# A nanobody at the helix and loop surface of a peptidase M15A protein

A leucine at the end of a helix, just before a glycine opens the next loop, marked the site examined here on a bacterial peptidase M15A C-terminal domain-containing protein. A nanobody met this site through its CDR2 and CDR3 loops. However plausible, the structures and binding effects described were all computed, not measured.

Target sequence: MPKRRITEHFTMDELVFSQTALRLGIDNTPTAETQRNLVLLARFLEDVRALLGDSPLVISSGYRSPALNQRIGGSLNSAHMSGLAADFTVPAAGTVLQVCRVIERSGLGFEQLIHEFGGWVHLAIPPAGRAASRRVNSIFAGTGYMAGIRPKPTPIE

Starting nanobody: QVQLQESGGGLVQPGGSLRLSCAASGFTVDDYHLGWFRQAPGKEREFVAASLAGLPLKNYADSVKGRFTISTDNAKNTVYLQMNSLNSGDTAVYYCAAVKYPRGPLTRPEEYDYWGQGTQVTVSS

The predicted pose of the binder on its target:
Amino acid sequence: MPKRRITEHFTMDELVFSQTALRLGIDNTPTAETQRNLVLLARFLEDVRALLGDSPLVISSGYRSPALNQRIGGSLNSAHMSGLAADFTVPAAGTVLQVCRVIERSGLGFEQLIHEFGGWVHLAIPPAGRAASRRVNSIFAGTGYMAGIRPKPTPIE
Amino acid sequence: QVQLQESGGGLVQPGGSLRLSCAASGFTVDDYHLGWFRQAPGKEREFVAASLAGLPLKNYADSVKGRFTISTDNAKNTVYLQMNSLNSGDTAVYYCAAVKYPRGPLTRPEEYDYWGQGTQVTVSS
């Protein structure tokens, strides 16, 4: 199938694809409004990519339908359900921790930035017309959400 | 007062090497994203290289990848551009630049708050 590009480096397919949804037969088709949000998200991710030296973003999660979000245990207020968040890594630029810190130290207008489990960056944008809150957190197994970008805790033996 | 001062430009033969220096005062180079730009006569100022604060990542224009290296010396508060395998297309005035909180891509001159006065590099046989 031809891939539908919505910006220079991002396609709608990569922002909505879910192996879990496919395996479980869950419809992960965004509404027209959510697709408009995904266009805004893709444009923002272009700015993130450019900030990080044009390093490719490896997207692991973008849009999640309410059904998919529920099945994976996602938050009831997840920005992924509105097409306003993405989870990604940028291996060519640095570790997840380093990438989070550079995004935090930027002037980019994100709504939320989370260092999740040492495994990926969660980045959300505000809805169109709203000012960005620039909330910054970290979460690891057993910690709950903590303020700021923090390194993954060392396991205790 | 923030200042950037380039040095190390000059005349060099094709295939030669040159190292540019950019001394900073009024801020610490490891707290800032640092860039090198160049401008040939009659052309727009173009991106050459950037060093992102807090990352090992160095970003280079395609035309200089593998030939140029950006680096810093925190003890001397100086950023460098090592230029190898120079050709006539590298002839330009080279500028260093700095920004603490960029709002967009570091390849755009508009993202940088502070600029040096430039140093001339001329590659001729």

Numbering runs sequentially along each chain and follows no antibody scheme. Each variant was made from, and compared with, the best design so far, called the baseline.

## CDR3 at the target's Gly107 loop

The binder edit Pro102→Glu was predicted to destabilize binding. This CDR3 proline had rested against target Leu51 and formed a backbone hydrogen bond with target Gly107, whereas the glutamate variant could not be placed reliably. A flexible, charged residue probably suited neither the nonpolar contact nor the backbone geometry, and proline was kept.

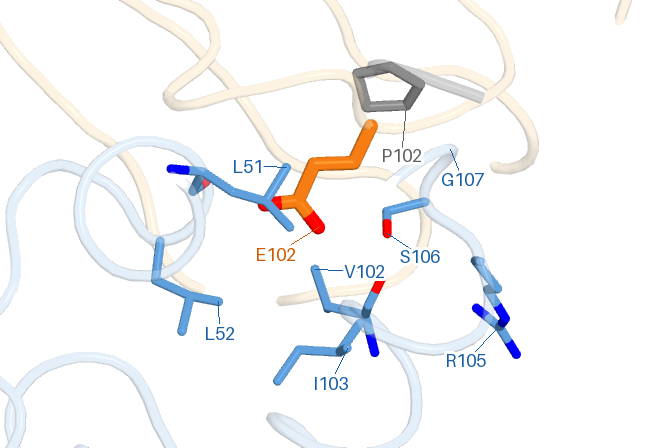
Pro102→Glu laid onto the baseline pose, with the old side chain gray, the new one orange and target residues, including Leu51 and Gly107, blue. These views use one predicted model apiece and draw its polar contacts as dashes; the text goes by what most predictions agree on, which may be fewer bonds.

## CDR2 between target Leu52 and Ala93

The Leu57→Met variant's predicted affinity was maintained. In CDR2, leucine had lain against target Leu52 and Ala93; methionine preserved those contacts and also reached target Gly53. One aliphatic side chain apparently stood in for another, and the baseline was unchanged.

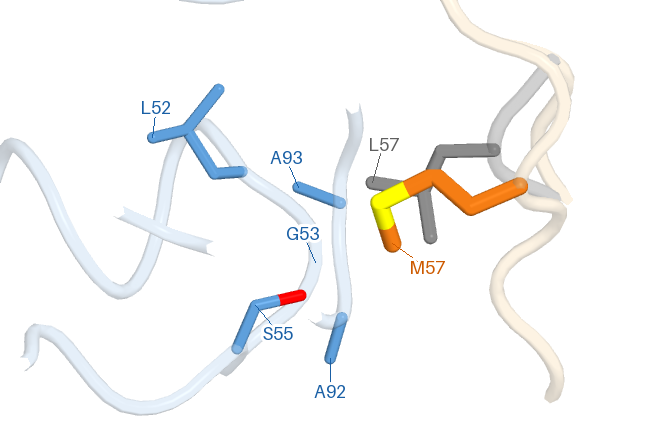
Leu57→Met beside target Leu52, Gly53 and Ala93.

Leu57→Phe, compared with the baseline, produced looser modelled binding. No dependable arrangement replaced leucine's contacts with target Leu52 and Ala93. A rigid ring may have been harder to accommodate than methionine's pliable chain, and the edit was dropped.

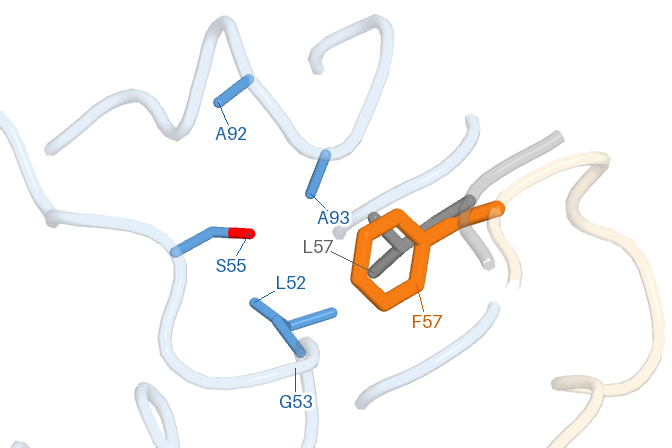
Leu57→Phe beside target Leu52, Gly53 and Ala93.

## The two target helices

For Leu106→Val in CDR3, the computed verdict was destabilization of binding. Leucine had only grazed target Leu51, yet the variant's position on the target became uncertain. So marginal a contact did not explain the loss, and leucine stayed.

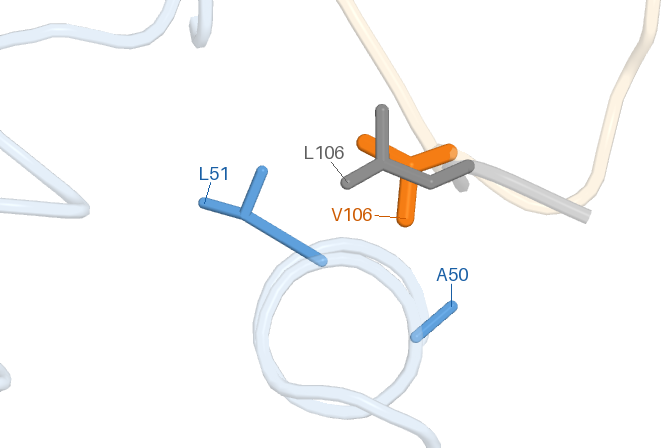
Leu106→Val near target Ala50 and Leu51.

The Leu55→Met variant's expected affinity decreased. The CDR2 leucine had sat against Gln98 and Val102 of a target helix, but methionine yielded no trustworthy complex. Its longer, more mobile chain perhaps fitted this surface less well, and it was not retained.

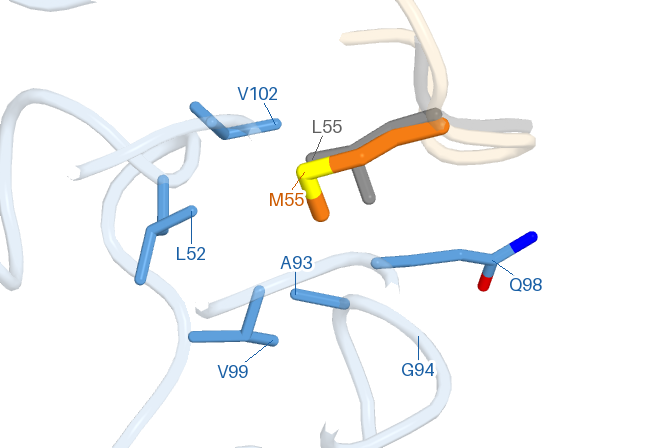
Leu55→Met with target Ala93, Gln98, Val99 and Val102.

Pro105→Tyr in CDR3 gave predicted binding equivalent to the baseline's. Tyrosine leaned on target Ala50 as proline had done. The larger ring found no new partner, suggesting that extra bulk offered little here, and the baseline stood.

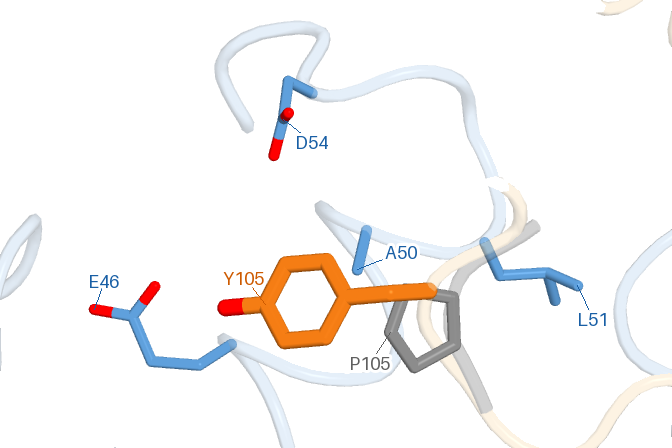
Pro105→Tyr with target Glu46, Ala50, Leu51 and Asp54.

## The polar margins

The paired edits Leu57→Arg/Tyr101→Ile were predicted to stabilize binding, and the variant became the baseline. Arg57 gave up leucine's contact with target Leu52, lay against target Gly53 and Ala93, and formed hydrogen bonds to the Gly53 backbone and to target Ser55. In CDR3, Ile101 touched target Ser106, where tyrosine had touched target Arg105. Arginine's aliphatic stem and hydrogen-donating tip plausibly suited the polar loop, but neither edit was tried alone, so neither could be given the credit.

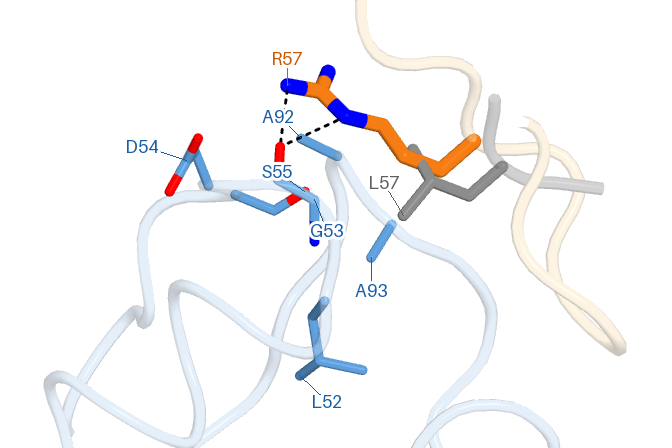
Leu57→Arg with target Gly53, Ser55 and Ala93.

## CDR2 across the nonpolar patch

The Leu52→Asn variant's predicted affinity fell sharply. The binder's Leu52 had pressed against the target's own Leu52, and with asparagine no convincing complex emerged. A polar amide was probably a poor substitute in this hydrophobic pairing, and leucine was kept.

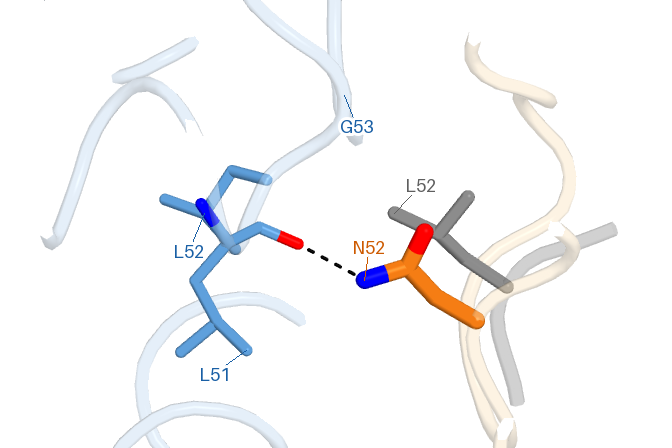
Binder Leu52→Asn opposite target Leu51, Leu52 and Gly53.

Leu55→Phe produced much looser modelled binding than the baseline. In that baseline, leucine nestled among target Ala93, Gln98, Val99 and Val102, whereas the phenylalanine variant had no reliable placement. The hollow between loop and helix seemed too confined for an aromatic ring, and the edit was discarded.

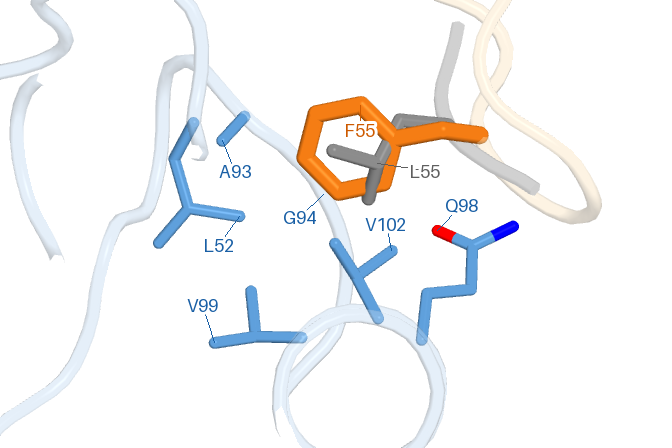
Leu55→Phe among target Ala93, Gln98, Val99 and Val102.

The binder edit Ala53→Val was computed to be strongly destabilizing for binding. Alanine had merely brushed target Val102, and valine left the binding mode unresolved. Direct contacts did not account for so large an effect, although the branched side chain may have disturbed CDR2 itself. Alanine remained.

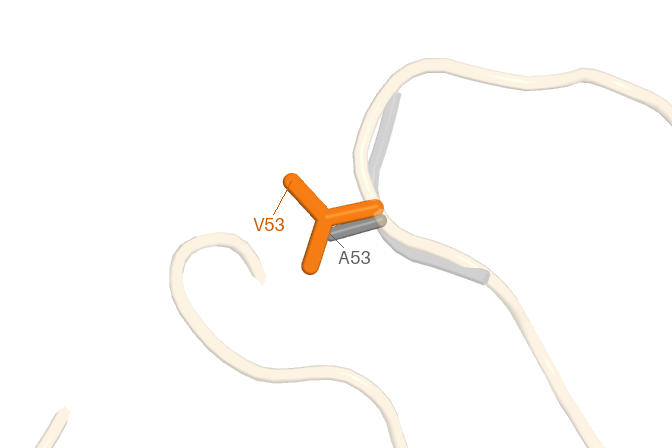
Binder Ala53→Val, with no target residue close enough to be drawn.

The Leu55→Ile variant's expected affinity decreased steeply. Leucine's fit against target Ala93, Gln98, Val99 and Val102 gave way to an uncertain pose. Because the two residues are isomers, the cause probably lay in how the same bulk was distributed. The baseline was unchanged.

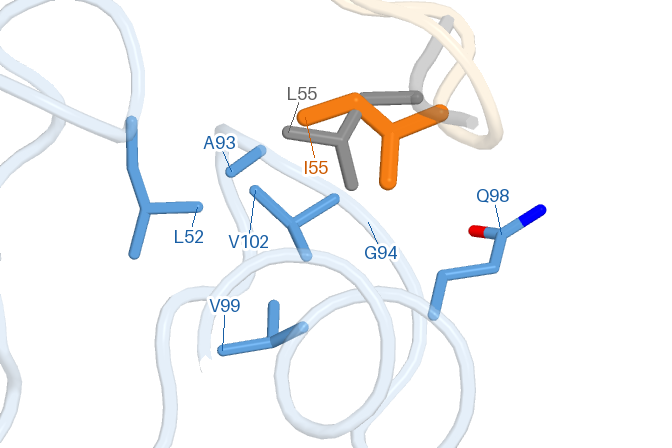
Leu55→Ile among target Ala93, Gln98, Val99 and Val102.

## The rim at target Gly53 and Ser106

Asn59→Thr in CDR2, set against the baseline, gave looser predicted binding. Asparagine had lain against target Gly53, which threonine scarcely reached. The shorter, branched side chain presumably could not span the gap to that loop, and asparagine was retained.

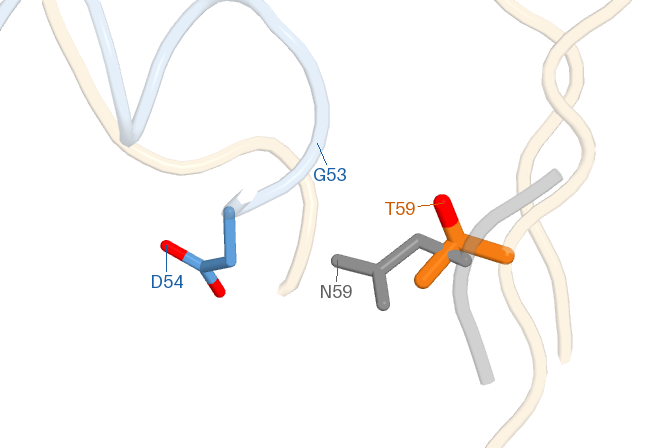
Asn59→Thr near target Gly53 and Asp54.

For Ile101→Arg in CDR3, the computed verdict was neutral. Arginine kept isoleucine's contact with target Ser106 and added one with target Arg105. Any benefit may have been offset by bringing like charges together, and isoleucine stayed in the baseline.

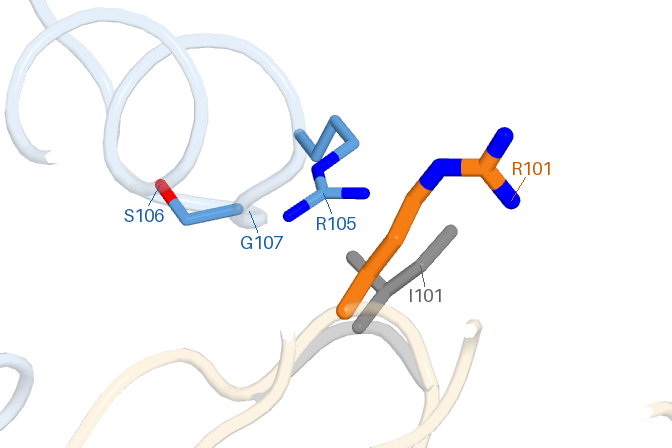
Ile101→Arg beside target Arg105, Ser106 and Gly107.

## The hollow beside target Val102

The Leu55→Val variant's predicted affinity increased, and the edit was carried forward. Valine held leucine's contacts with target Ala93, Gln98 and Val102 but lost the one with Val99, so added contact did not explain the gain. Given the losses with methionine, phenylalanine and isoleucine, the hollow appeared to favor a compact side chain, tolerating a larger one only in leucine's shape.

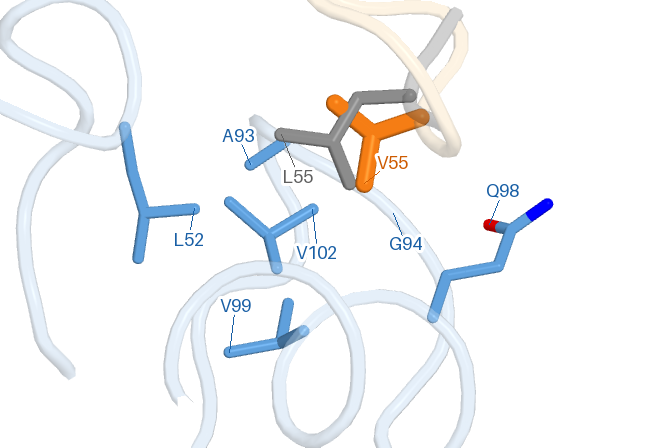
Leu55→Val among target Ala93, Gln98, Val99 and Val102.

## The CDR3 periphery

Arg103→Lys/Thr107→Tyr in the binder produced far looser modelled binding than the baseline. Arginine had only skimmed target Gly107 and Leu108, and threonine target Asp54, yet the variant could not be positioned with confidence. These faint contacts offered no clear explanation, and the loss could not be assigned to either edit. Both were dropped.

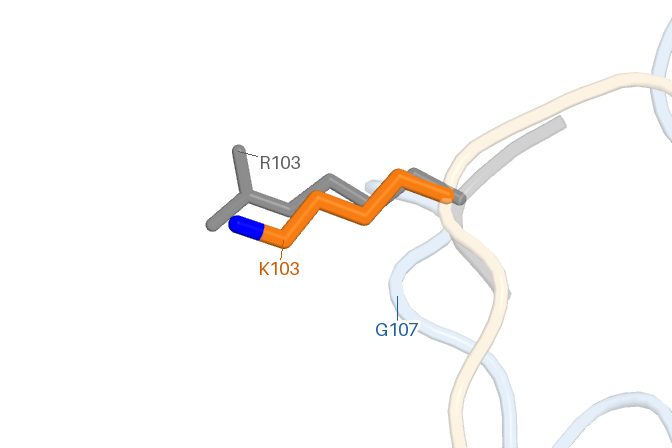
Arg103→Lys near target Gly107.

Pro105→Gly was predicted to stabilize binding and entered the baseline. Proline had rested on target Ala50, whereas glycine made only glancing contact with target Ala50 and Leu51. Elsewhere, binder Leu52 gained a contact with target Gly53. Removing the side chain may have let the nanobody settle differently, as exchanging proline for bulky tyrosine had not.

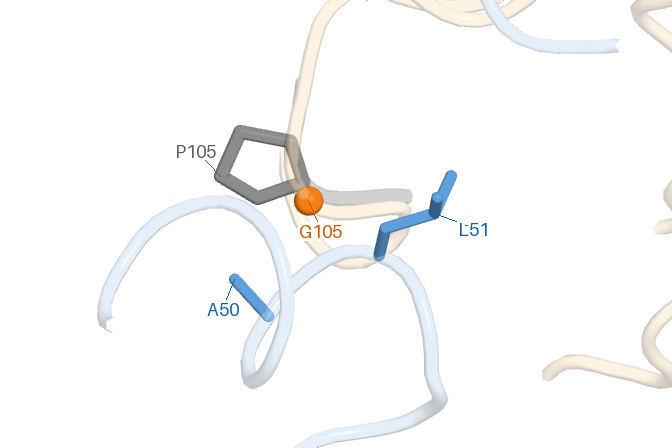
Pro105→Gly near target Ala50 and Leu51.

## The interface as a whole

The best design combined Leu55→Val/Leu57→Arg/Tyr101→Ile/Pro105→Gly. It was predicted to bind far better than the starting nanobody, and its interface was modelled with confidence.

Final nanobody: QVQLQESGGGLVQPGGSLRLSCAASGFTVDDYHLGWFRQAPGKEREFVAASLAGVPRKNYADSVKGRFTISTDNAKNTVYLQMNSLNSGDTAVYYCAAVKIPRGGLTRPEEYDYWGQGTQVTVSS

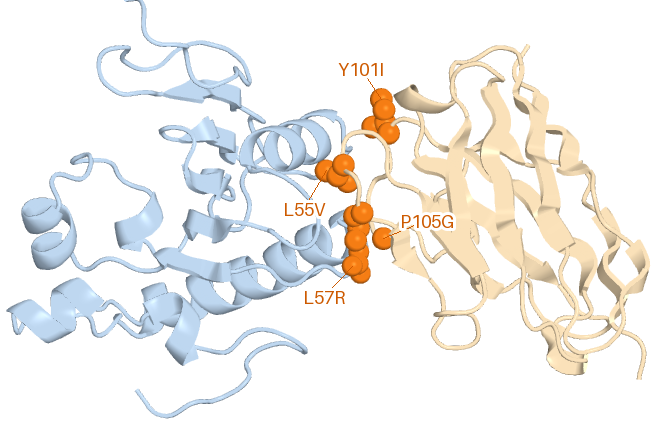
The final complex, with the target pale blue, the binder pale orange and side chains that differ from the start shown as orange spheres.

CDR2 carried most of this interface. The predictions favored leucine at binder position 52, against target Leu52 and Gly53, and a compact valine at 55, against target Ala93, Gln98 and Val102, with binder Pro56 covering target Ala93 and Gly94. Beside this nonpolar core they favored polar side chains with enough reach: binder Arg57 formed hydrogen bonds with target Gly53 and Ser55, and through its backbone with target Ala93, while binder Asn59 bonded to target Asp54. In CDR3 they favored Pro102, against target Leu51 and Gly107, and glycine at 105, while position 101 accepted isoleucine or arginine.

On the binder, the predictions argued against asparagine at 52, glutamate at 102, phenylalanine at 55 or 57, methionine or isoleucine at 55, and threonine at 59. They also favored leaving Ala53, Leu106 and the Arg103 and Thr107 pair intact, however little these residues touched the target.